# Maturing a Nanobody Against a CDGSH Iron-Sulfur Protein, One Mutant at a Time

Target, a CDGSH iron-sulfur domain-containing protein from Actinomycetota: MGVTSITPYRDGPLLVRGDFTLQDQDGNEIDPGRDTVALCRCGKSRMRPFCDGSHKLIGFRAPSGREGGRESPSGSAVPG

Starting binder, a nanobody (VHH): EVQLVESGGGLVQAGGSLRLSCVASGISDDDFFMAWYRQPPGNERDWVATIYDSFPRYADSVKGRFTVSRDNAKNTLYLQMNSLEPEDTATYYCWDILNGIWGQGTLVTVSS

Backbone model:
């Protein structure tokens, strides 16, 4: 068993490297077709669960690290 | 830094073929997540094809006519376009999915 890492890219996908299995909620294996995968965080990919670059087109914002706990983000880009 | 340069565009008659190239630099093989998009005159950019190693994905409008491929030794993405139609007229862009980097584009004009 190798090591698995998951890195949230700033304003982008979750990048998964190493030794892992990708499954749907019923436990069926999903073949990503490569060793390193990029999983959608923005919700707009045409290839969900995989990233298709839509995060850059829609201006998706999310940190690479952990957001603050109970505090609301102070960013004002969210449409009201 | 990532740089993408497209080439191979030109004027072609309907039913003809072209092969587009995208030379990528600053991207490792493990991070090579690339796609082709196109922008018809006066319209938004549309997805054409995406390559993940051995499993390319295609828009329905080009399936069976276009083939995306990769030359790992040259870090180059290709788009083979066959049976071209006037509706395929557009500026074609390669796209670095992870970094959101576009190439400069290469114009394809398909005349009837």
């Amino acid at each position: 068993m190798g090591v698995t890492s998951i890195t949230p890219y700033r304003d982008g996908p979750l990048l998964v490297r190493g030794d892992f299995t990708l499954q749907d909620q019923d436990g069926n294996e999903i073949d990503p077709g490569r060793d390193t995968v990029a999983l959608c965080r923005c919700g707009k990919s045409r290839m969900r669960p995989f990233c298709d670059g839509s995060h850059k087109l829609i201006g998706f914002r999310a940190p690479s690290g952990r957001e603050g706990g109970r505090e609301s983000p102070s960013g004002s880009a969210v449409p009201g | 830094e990532v740089q993408l340069v497209e080439s191979g565009g030109g004027l072609v008659q309907a039913g003809g073929s072209l092969r587009l190239s995208c030379v990528a630099s600053g991207i490792s093989d493990d991070d090579f997540f690339m796609a082709w998009y196109r922008q018809p005159p006066g319209n938004e950019r549309d997805w054409v094809a995406t390559i993940y190693d051995s499993f390319p994905r295609y828009a329905d409008s080009v399936k069976g006519r276009f083939t995306v491929s990769r030359d790992n030794a040259k870090n180059t993405l290709y788009l083979q376009m066959n049976s071209l139609e006037p509706e395929d007229t557009a500026t074609y862009y390669c796209w670095d999915i992870l970094n959101g980097i576009w190439g400069q584009g290469t114009l394809v004009t398909v005349s009837s």

Residues are numbered sequentially along each chain. Structures and outcomes alike were computed: each verdict came from how a structure prediction model rated the interface, and nothing was measured in an assay.

CDGSH proteins are named for a motif that helps hold an iron-sulfur cluster, and here the motif begins at the target's C51. The starting nanobody was modelled across that region and a neighboring strand surface. In CDR1, the binder's D30 and D31 formed salt bridges with the target's R17, while F33 lay against L15, R34, T36, V37 and A38. In CDR2, Y52 covered R34, M47 and F50. In CDR3, W95 and I97 sat over the motif and the helix after it, and L98 reached L15.

Each mutant below was built on the best design so far, called the parent.

## 1. D30E/Y52W/I97T

These mutations touched all three loops. The binder's D30 held the target's R17 by a salt bridge and T36 by a hydrogen bond, and its backbone bonded to R34. Y52 lay on R34, M47 and F50 and hydrogen-bonded to the backbone of C51. I97 covered C51, D52 and G53.

Predicted binding was essentially unchanged, so the parent stayed. E30 kept every contact of D30. W52 added V37 but lost the hydrogen bond to C51, and T97 let go of C51. These small gains and losses may have offset one another.

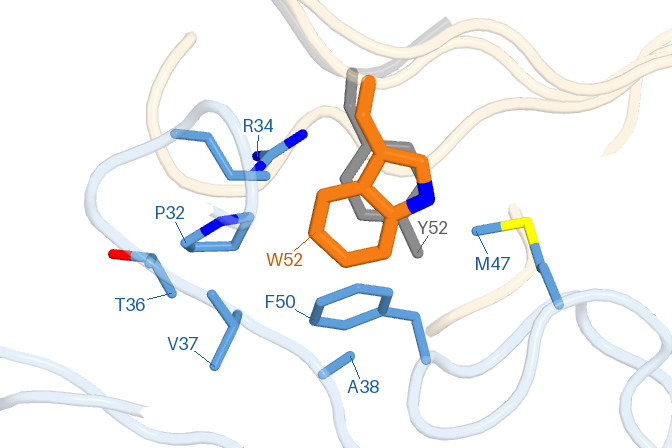
Close-up of the binder's Y52W, with the old side chain in gray, the new one in orange and the target's residues, including R34, V37, M47 and F50, in blue. The close-ups each come from a single predicted structure, whose polar contacts are dashed; the discussion ignores those that don't recur across predictions.

## 2. D30Y/L98I

Here the binder's D30, with its salt bridge to the target's R17, became a neutral aromatic. L98, which touched L15, became its branched isomer.

Predicted binding was weaker, and the parent was kept. The model did not settle on a reliable placement, so the new contacts are unknown. Y30 carries no charge to pair with R17, which is a likely part of the problem, though L98I could have contributed.

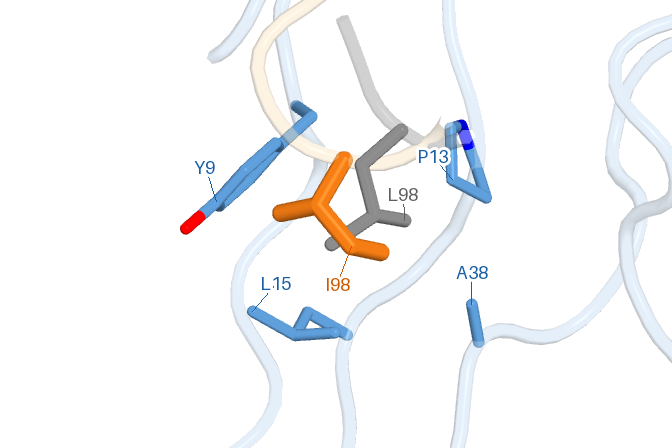
Close-up of the binder's L98I beside the target's Y9, P13, L15 and A38.

## 3. F33W/I97M

The binder's F33 sat against the target's L15, R34, T36, V37 and A38, and I97 against C51, D52 and G53. Both mutations put a longer side chain into an occupied spot.

The mutant had lower predicted affinity than the parent, which remained in place. Its pose was too uncertain to read contacts from. Extra bulk is a plausible cause, but the two mutations cannot be separated.

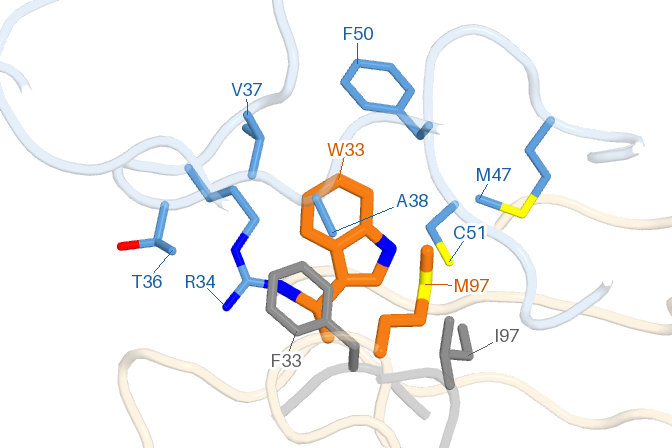
Close-up of the binder's F33W and I97M with the target's R34, T36, V37, A38, M47, F50 and C51.

## 4. F33Y/Y52I/W95Y

F33Y added a hydroxyl to the ring facing the target's R34 to A38 strand. Y52I removed an aromatic ring from R34, M47 and F50, along with the hydrogen bond to the backbone of C51. W95Y shrank the side chain resting on G53, K56 and L57.

Again predicted binding was weaker and the parent held. No dependable pose emerged. The mutant gave up aromatic surface at two positions, which may have cost it contact, but no single mutation can be blamed.

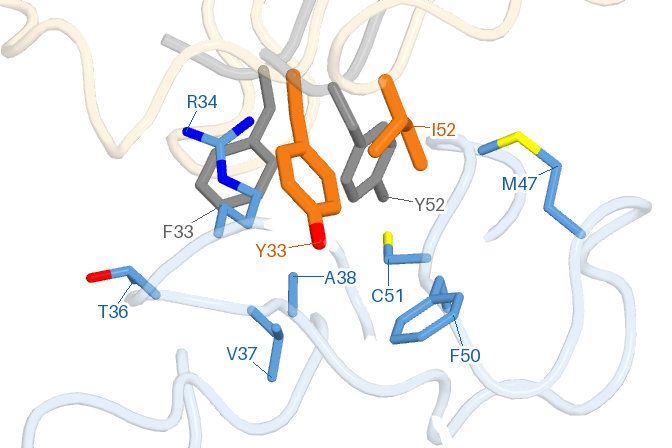
Close-up of the binder's F33Y and Y52I with the target's R34, T36, V37, A38, M47, F50 and C51.

## 5. F32Y/Y52P

The binder's F32 met the target through its backbone, which hydrogen-bonded to R34. Y52 again lost its ring, this time to proline.

Predicted binding was stronger, and this mutant became the parent, carrying Y32 and P52 forward. Y32 kept the backbone bond to R34. P52 touched only M47, having lost R34, F50 and the bond to C51, while L98 newly reached P13. The contacts do not explain the gain: position 52 lost more than it won, and the same L98 contact had appeared in the first mutant without any benefit.

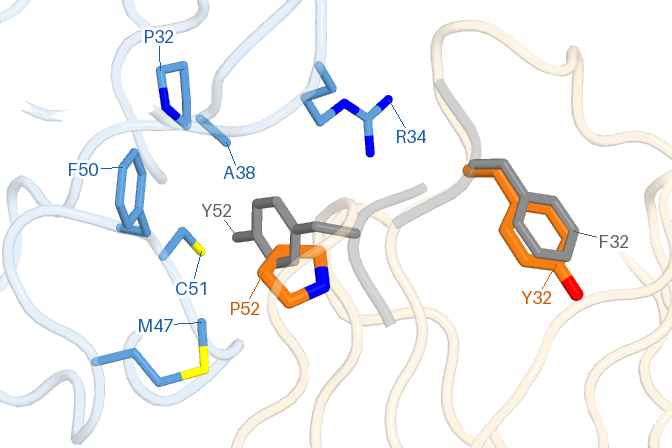
Close-up of the binder's Y52P and F32Y with the target's P32, R34, A38, M47, F50 and C51.

## 6. D30E/D31E/N99D

Two acids in CDR1 were lengthened by one carbon. Both D30 and D31 had salt bridges to the target's R17, and D30 also bonded to T36 and, through its backbone, to R34. In CDR3, N99 had only grazed K56 before becoming an acid.

Predicted affinity was higher, so E30, E31 and D99 joined the parent. Both glutamates kept their salt bridges to R17, although E30 lost its other bonds. D99 hydrogen-bonded to Y9 and lay against it. L98 also touched Y9, and its backbone bonded to H55. The new contacts around Y9 are a reasonable explanation, but the three mutations were never tested apart.

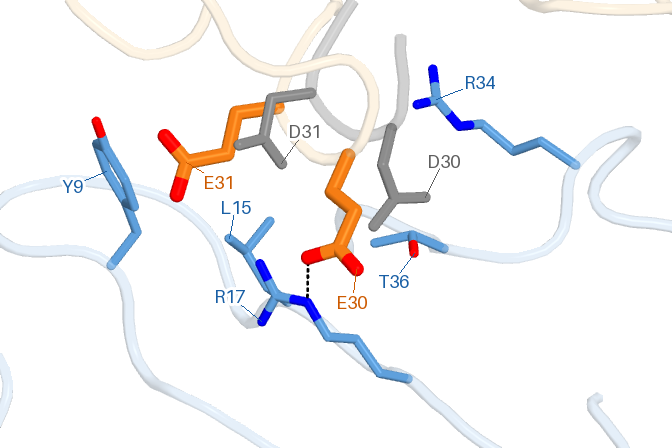
Close-up of the binder's D30E and D31E with the target's Y9, L15, R17, R34 and T36.

## 7. S54N/G100H

The binder's S54 sat tightly on the target's G33, joined to it by a backbone-to-backbone hydrogen bond and by another from its side chain to the G33 backbone. G100 scarcely met K56. Both mutations enlarged the side chain.

Predicted binding was far weaker, and the parent stayed. The mutant had no trustworthy pose. Asparagine is also polar, so size may matter more than polarity beside G33, but G100H is an equal suspect.

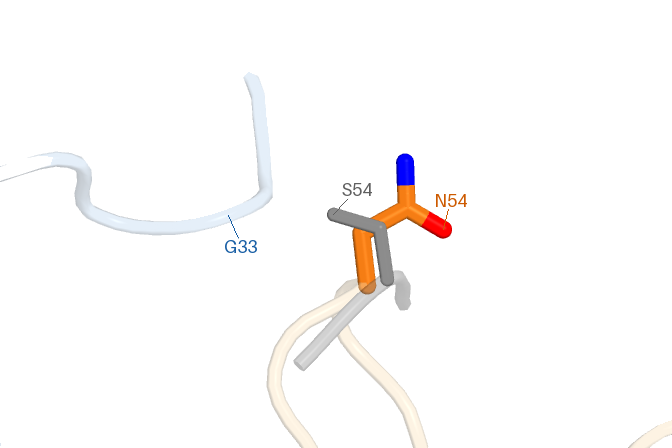
Close-up of the binder's S54N, laid onto the earlier design's pose, with the target's G33.

## 8. F33W/I97L/D99A

Tryptophan returned at position 33, where F33 now touched the target's R34, T36, V37 and A38. I97 covered C51, D52 and G53, with a backbone hydrogen bond to H55. D99A removed the acid that bonded to Y9.

This mutant fell far below the parent in predicted affinity, and none of it was kept. Its placement could not be trusted. Alanine cannot make the side-chain hydrogen bond to Y9, a likely loss on top of whatever the other two mutations did.

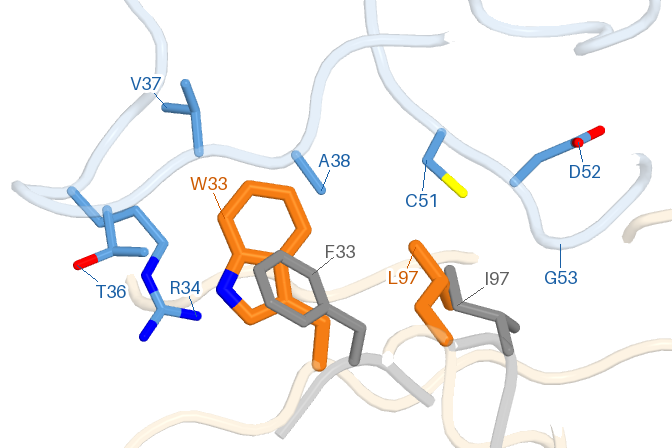
Close-up of the binder's F33W and I97L with the target's R34, T36, V37, A38, C51, D52 and G53.

## 9. Y32I/F33Y/S54R

This mutant changed two neighbors in CDR1, Y32 with its backbone bond to the target's R34 and F33 on the strand. It also replaced S54, the small residue bonded to G33, with a long, charged arginine.

Predicted binding was much weaker, so the parent was unchanged. This time the contacts were readable. R54 formed a salt bridge with the target's D31 and still touched G33, but its hydrogen bonds there were gone. I32 hardly met R34, Y33 lost T36, and the binder's E31 lost its salt bridge to R17. The binder's R70 also came close to R34, a like charge. One new salt bridge probably could not repay those losses.

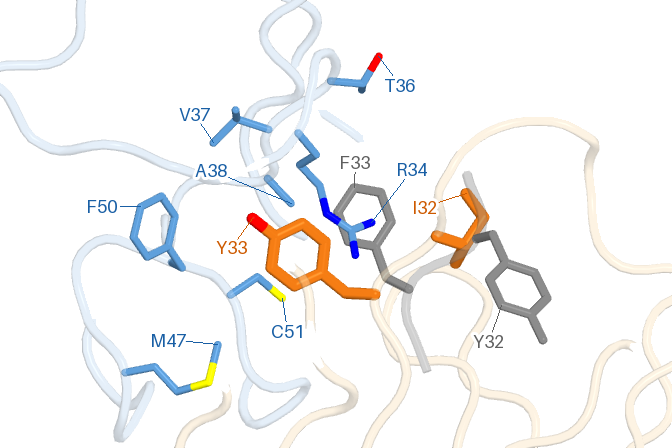
Close-up of the binder's F33Y and Y32I with the target's R34, T36, V37, A38, M47, F50 and C51.

## 10. E30P/T50D/I97P

E30P removed an acid paired with the target's R17. T50D put a charge where T50 had touched M47. I97P placed a rigid residue over C51, D52 and G53, where I97 also had its backbone bond to H55.

The predicted loss of affinity was large, and the parent remained. No pose was reliable. Proline has no backbone N-H to offer and cannot pair with R17, so either proline could have hurt. T50D may have as well.

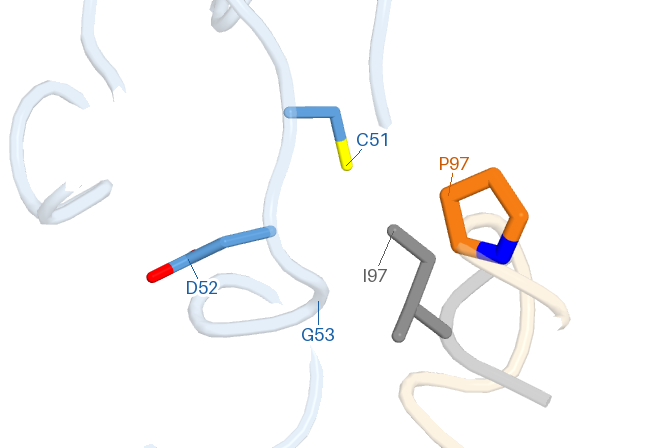
Close-up of the binder's I97P with the target's C51, D52 and G53.

## 11. F33S/D53Y/S54T

F33S replaced the ring on the target's R34, T36, V37 and A38 with a small polar group. D53, which touched R34, became a bulky tyrosine, and S54 gained a methyl group next to G33.

Predicted binding dropped sharply, leaving the parent in place. The model offered no clear arrangement. Serine cannot fill the space of a phenylalanine, a probable cost, though the CDR2 mutations may share it.

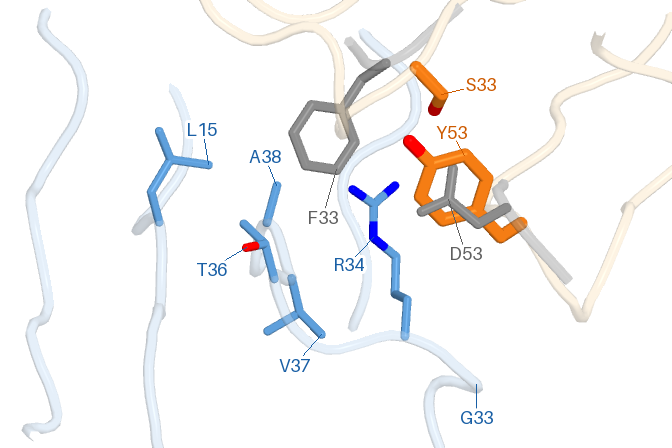
Close-up of the binder's D53Y and F33S with the target's L15, G33, R34, T36, V37 and A38.

## 12. F33L/R57K/Y58E

F33L kept position 33 greasy but removed the ring. R57, which lay on the target's M47, became another positively charged residue. Y58 had no steady contact with the target before it became an acid.

The mutant was predicted to bind far more weakly, and the parent was retained. Contacts could not be assigned. Since leucine is apolar too, losing the aromatic ring is a candidate cause, but R57K and Y58E came along with it.

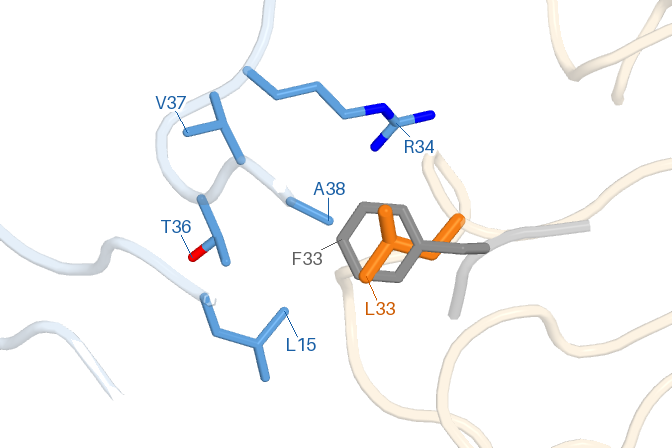
Close-up of the binder's F33L with the target's L15, R34, T36, V37 and A38.

## 13. E30D/Y32F/M34L

Two of these mutations restored starting residues. E30, in a salt bridge with the target's R17, went back to D, and Y32, bonded through its backbone to R34, went back to F. M34, with no steady contact to the target, became L.

Predicted binding was stronger. D30, F32 and L34 entered the parent, which kept E31, P52 and D99. D30 and F32 preserved the contacts of the residues they replaced, and L34 still made none. The binder's E31 moved its salt bridge from R17 to R34, close to the like-charged D35, and the side chain of S54 now bonded to the backbone of D31 instead of G33. These shifts do not clearly account for the gain.

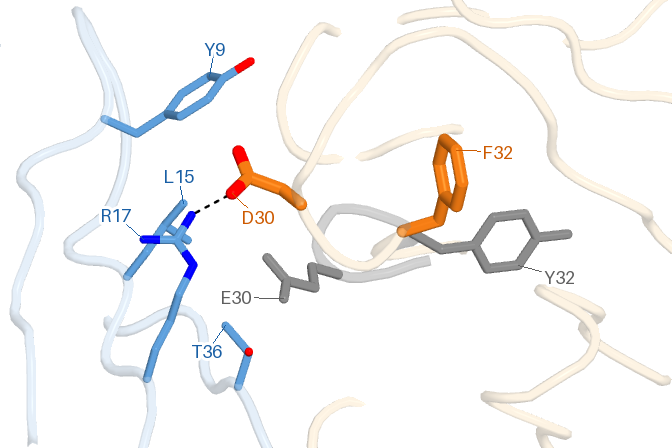
Close-up of the binder's E30D and Y32F with the target's Y9, L15, R17 and T36.

## 14. F33L/D53S/L98F

Leucine was tried again at position 33. D53, now touching the target's P32 and F50, became a smaller, uncharged serine. L98, which lay on Y9, P13 and L15 with a backbone bond to H55, became a larger aromatic.

Predicted affinity was far lower, and the parent stood. The pose was not dependable. Phenylalanine may be too large for the space L98 filled, but F33L leaves that unproven.

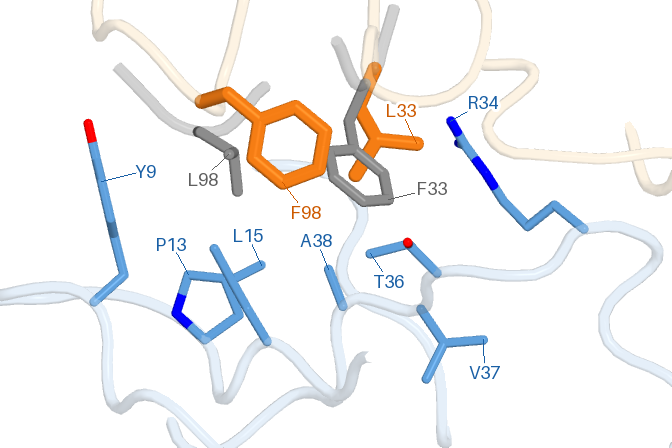
Close-up of the binder's L98F and F33L with the target's Y9, P13, L15, R34, T36, V37 and A38.

## 15. D30S/I51R/G100D

D30S removed the acid paired with the target's R17. I51R put a positive charge at a position that only brushed R34, and G100D put a negative one near K56.

Predicted binding was much weaker than the parent's, so nothing was carried over. No contacts could be read with confidence. Losing a negative charge near R17 and adding a positive one near R34 would both be expected to hurt, although G100D is not cleared.

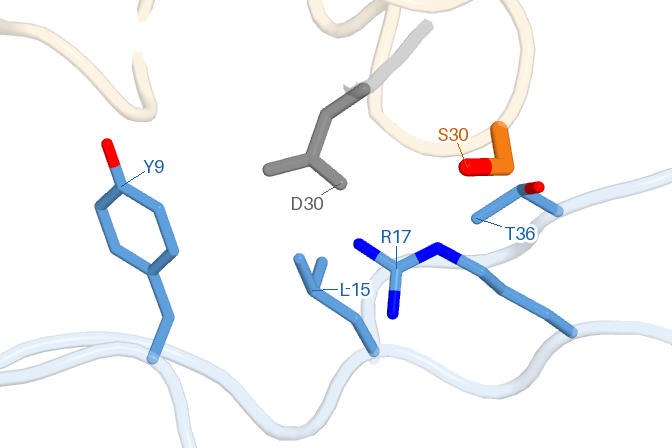
Close-up of the binder's D30S, laid onto the earlier design's pose, with the target's Y9, L15, R17 and T36.

## 16. F32W/F33Q/I97P

F32W enlarged the residue whose backbone bonded to the target's R34. F33Q swapped the ring on R34, T36, V37 and A38 for a polar chain. I97P brought proline back to the spot over C51, D52 and G53.

A large drop in predicted affinity followed, and the parent was kept. The model was unsure of the pose. Glutamine is a poor match for V37 and A38, a likely contributor alongside the other two mutations.

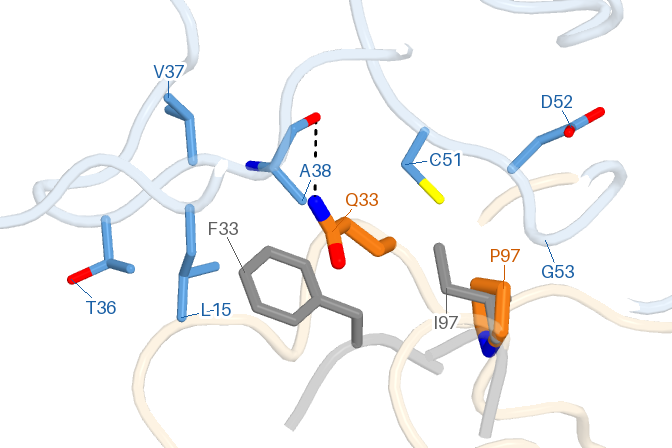
Close-up of the binder's I97P and F33Q with the target's L15, T36, V37, A38, C51, D52 and G53.

## 17. I51V/D53A/R57Y

All three mutations fell in CDR2. I51 barely reached the target's R34, D53 touched P32 and F50, and R57 lay on M47.

Predicted binding was level with the parent's, and the parent was not replaced. A53 still met P32 and F50, and Y57 still met M47, so neither original charge seemed essential. E31 returned to R17 and gave up R34, while R70 lost its contact with R34. The preserved contacts fit the flat result.

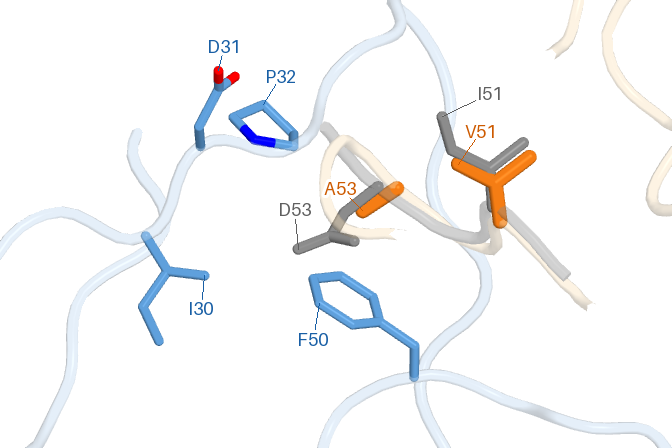
Close-up of the binder's D53A and I51V with the target's I30, D31, P32 and F50.

## The best design

The best design was the parent set by E30D/Y32F/M34L. It differed from the start by D31E, M34L, Y52P and N99D, and its predicted binding was far stronger. Confidence in its modelled interface was only moderate, and whether it truly binds is unknown.

Best design: EVQLVESGGGLVQAGGSLRLSCVASGISDDEFFLAWYRQPPGNERDWVATIPDSFPRYADSVKGRFTVSRDNAKNTLYLQMNSLEPEDTATYYCWDILDGIWGQGTLVTVSS

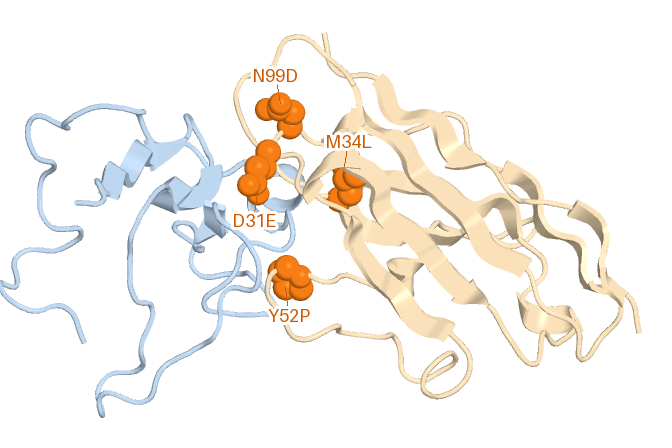
The whole final complex, with the target in pale blue, the binder in pale orange and the side chains that differ from the start as orange spheres.

## What this target wants from a binder

The predictions favor acids at binder positions 30 and 31, facing the target's R17 and R34. D and E both served at each; Y, P and S at position 30 appeared only in weaker mutants. Position 32 worked as F or Y, with its backbone bonded to R34.

Position 33 favored phenylalanine against R34, T36, V37 and A38. Every mutant with W, Y, S, L or Q there was predicted weaker, though always with other mutations present. A medium-sized, apolar aromatic is the safest reading.

In CDR2, P52 was part of a gain that its contacts do not explain. A small serine at 54 is favored near G33, since N, R and T all came in much weaker mutants. Positions 53 and 57 were more forgiving: A53 and Y57 were tolerated together.

In CDR3, W95 over G53, K56 and L57 and L98 near Y9, P13 and L15 are worth keeping, although the evidence comes from combined mutations. Position 97 suits isoleucine; threonine was tolerated, while M, L and P came in weaker mutants. An acid at 99 can bond to Y9.

What to avoid, on present evidence, is losing the acid at 30, adding positive charge near R34, crowding G33, or altering F33. The combined mutations make these predicted preferences, not proven rules.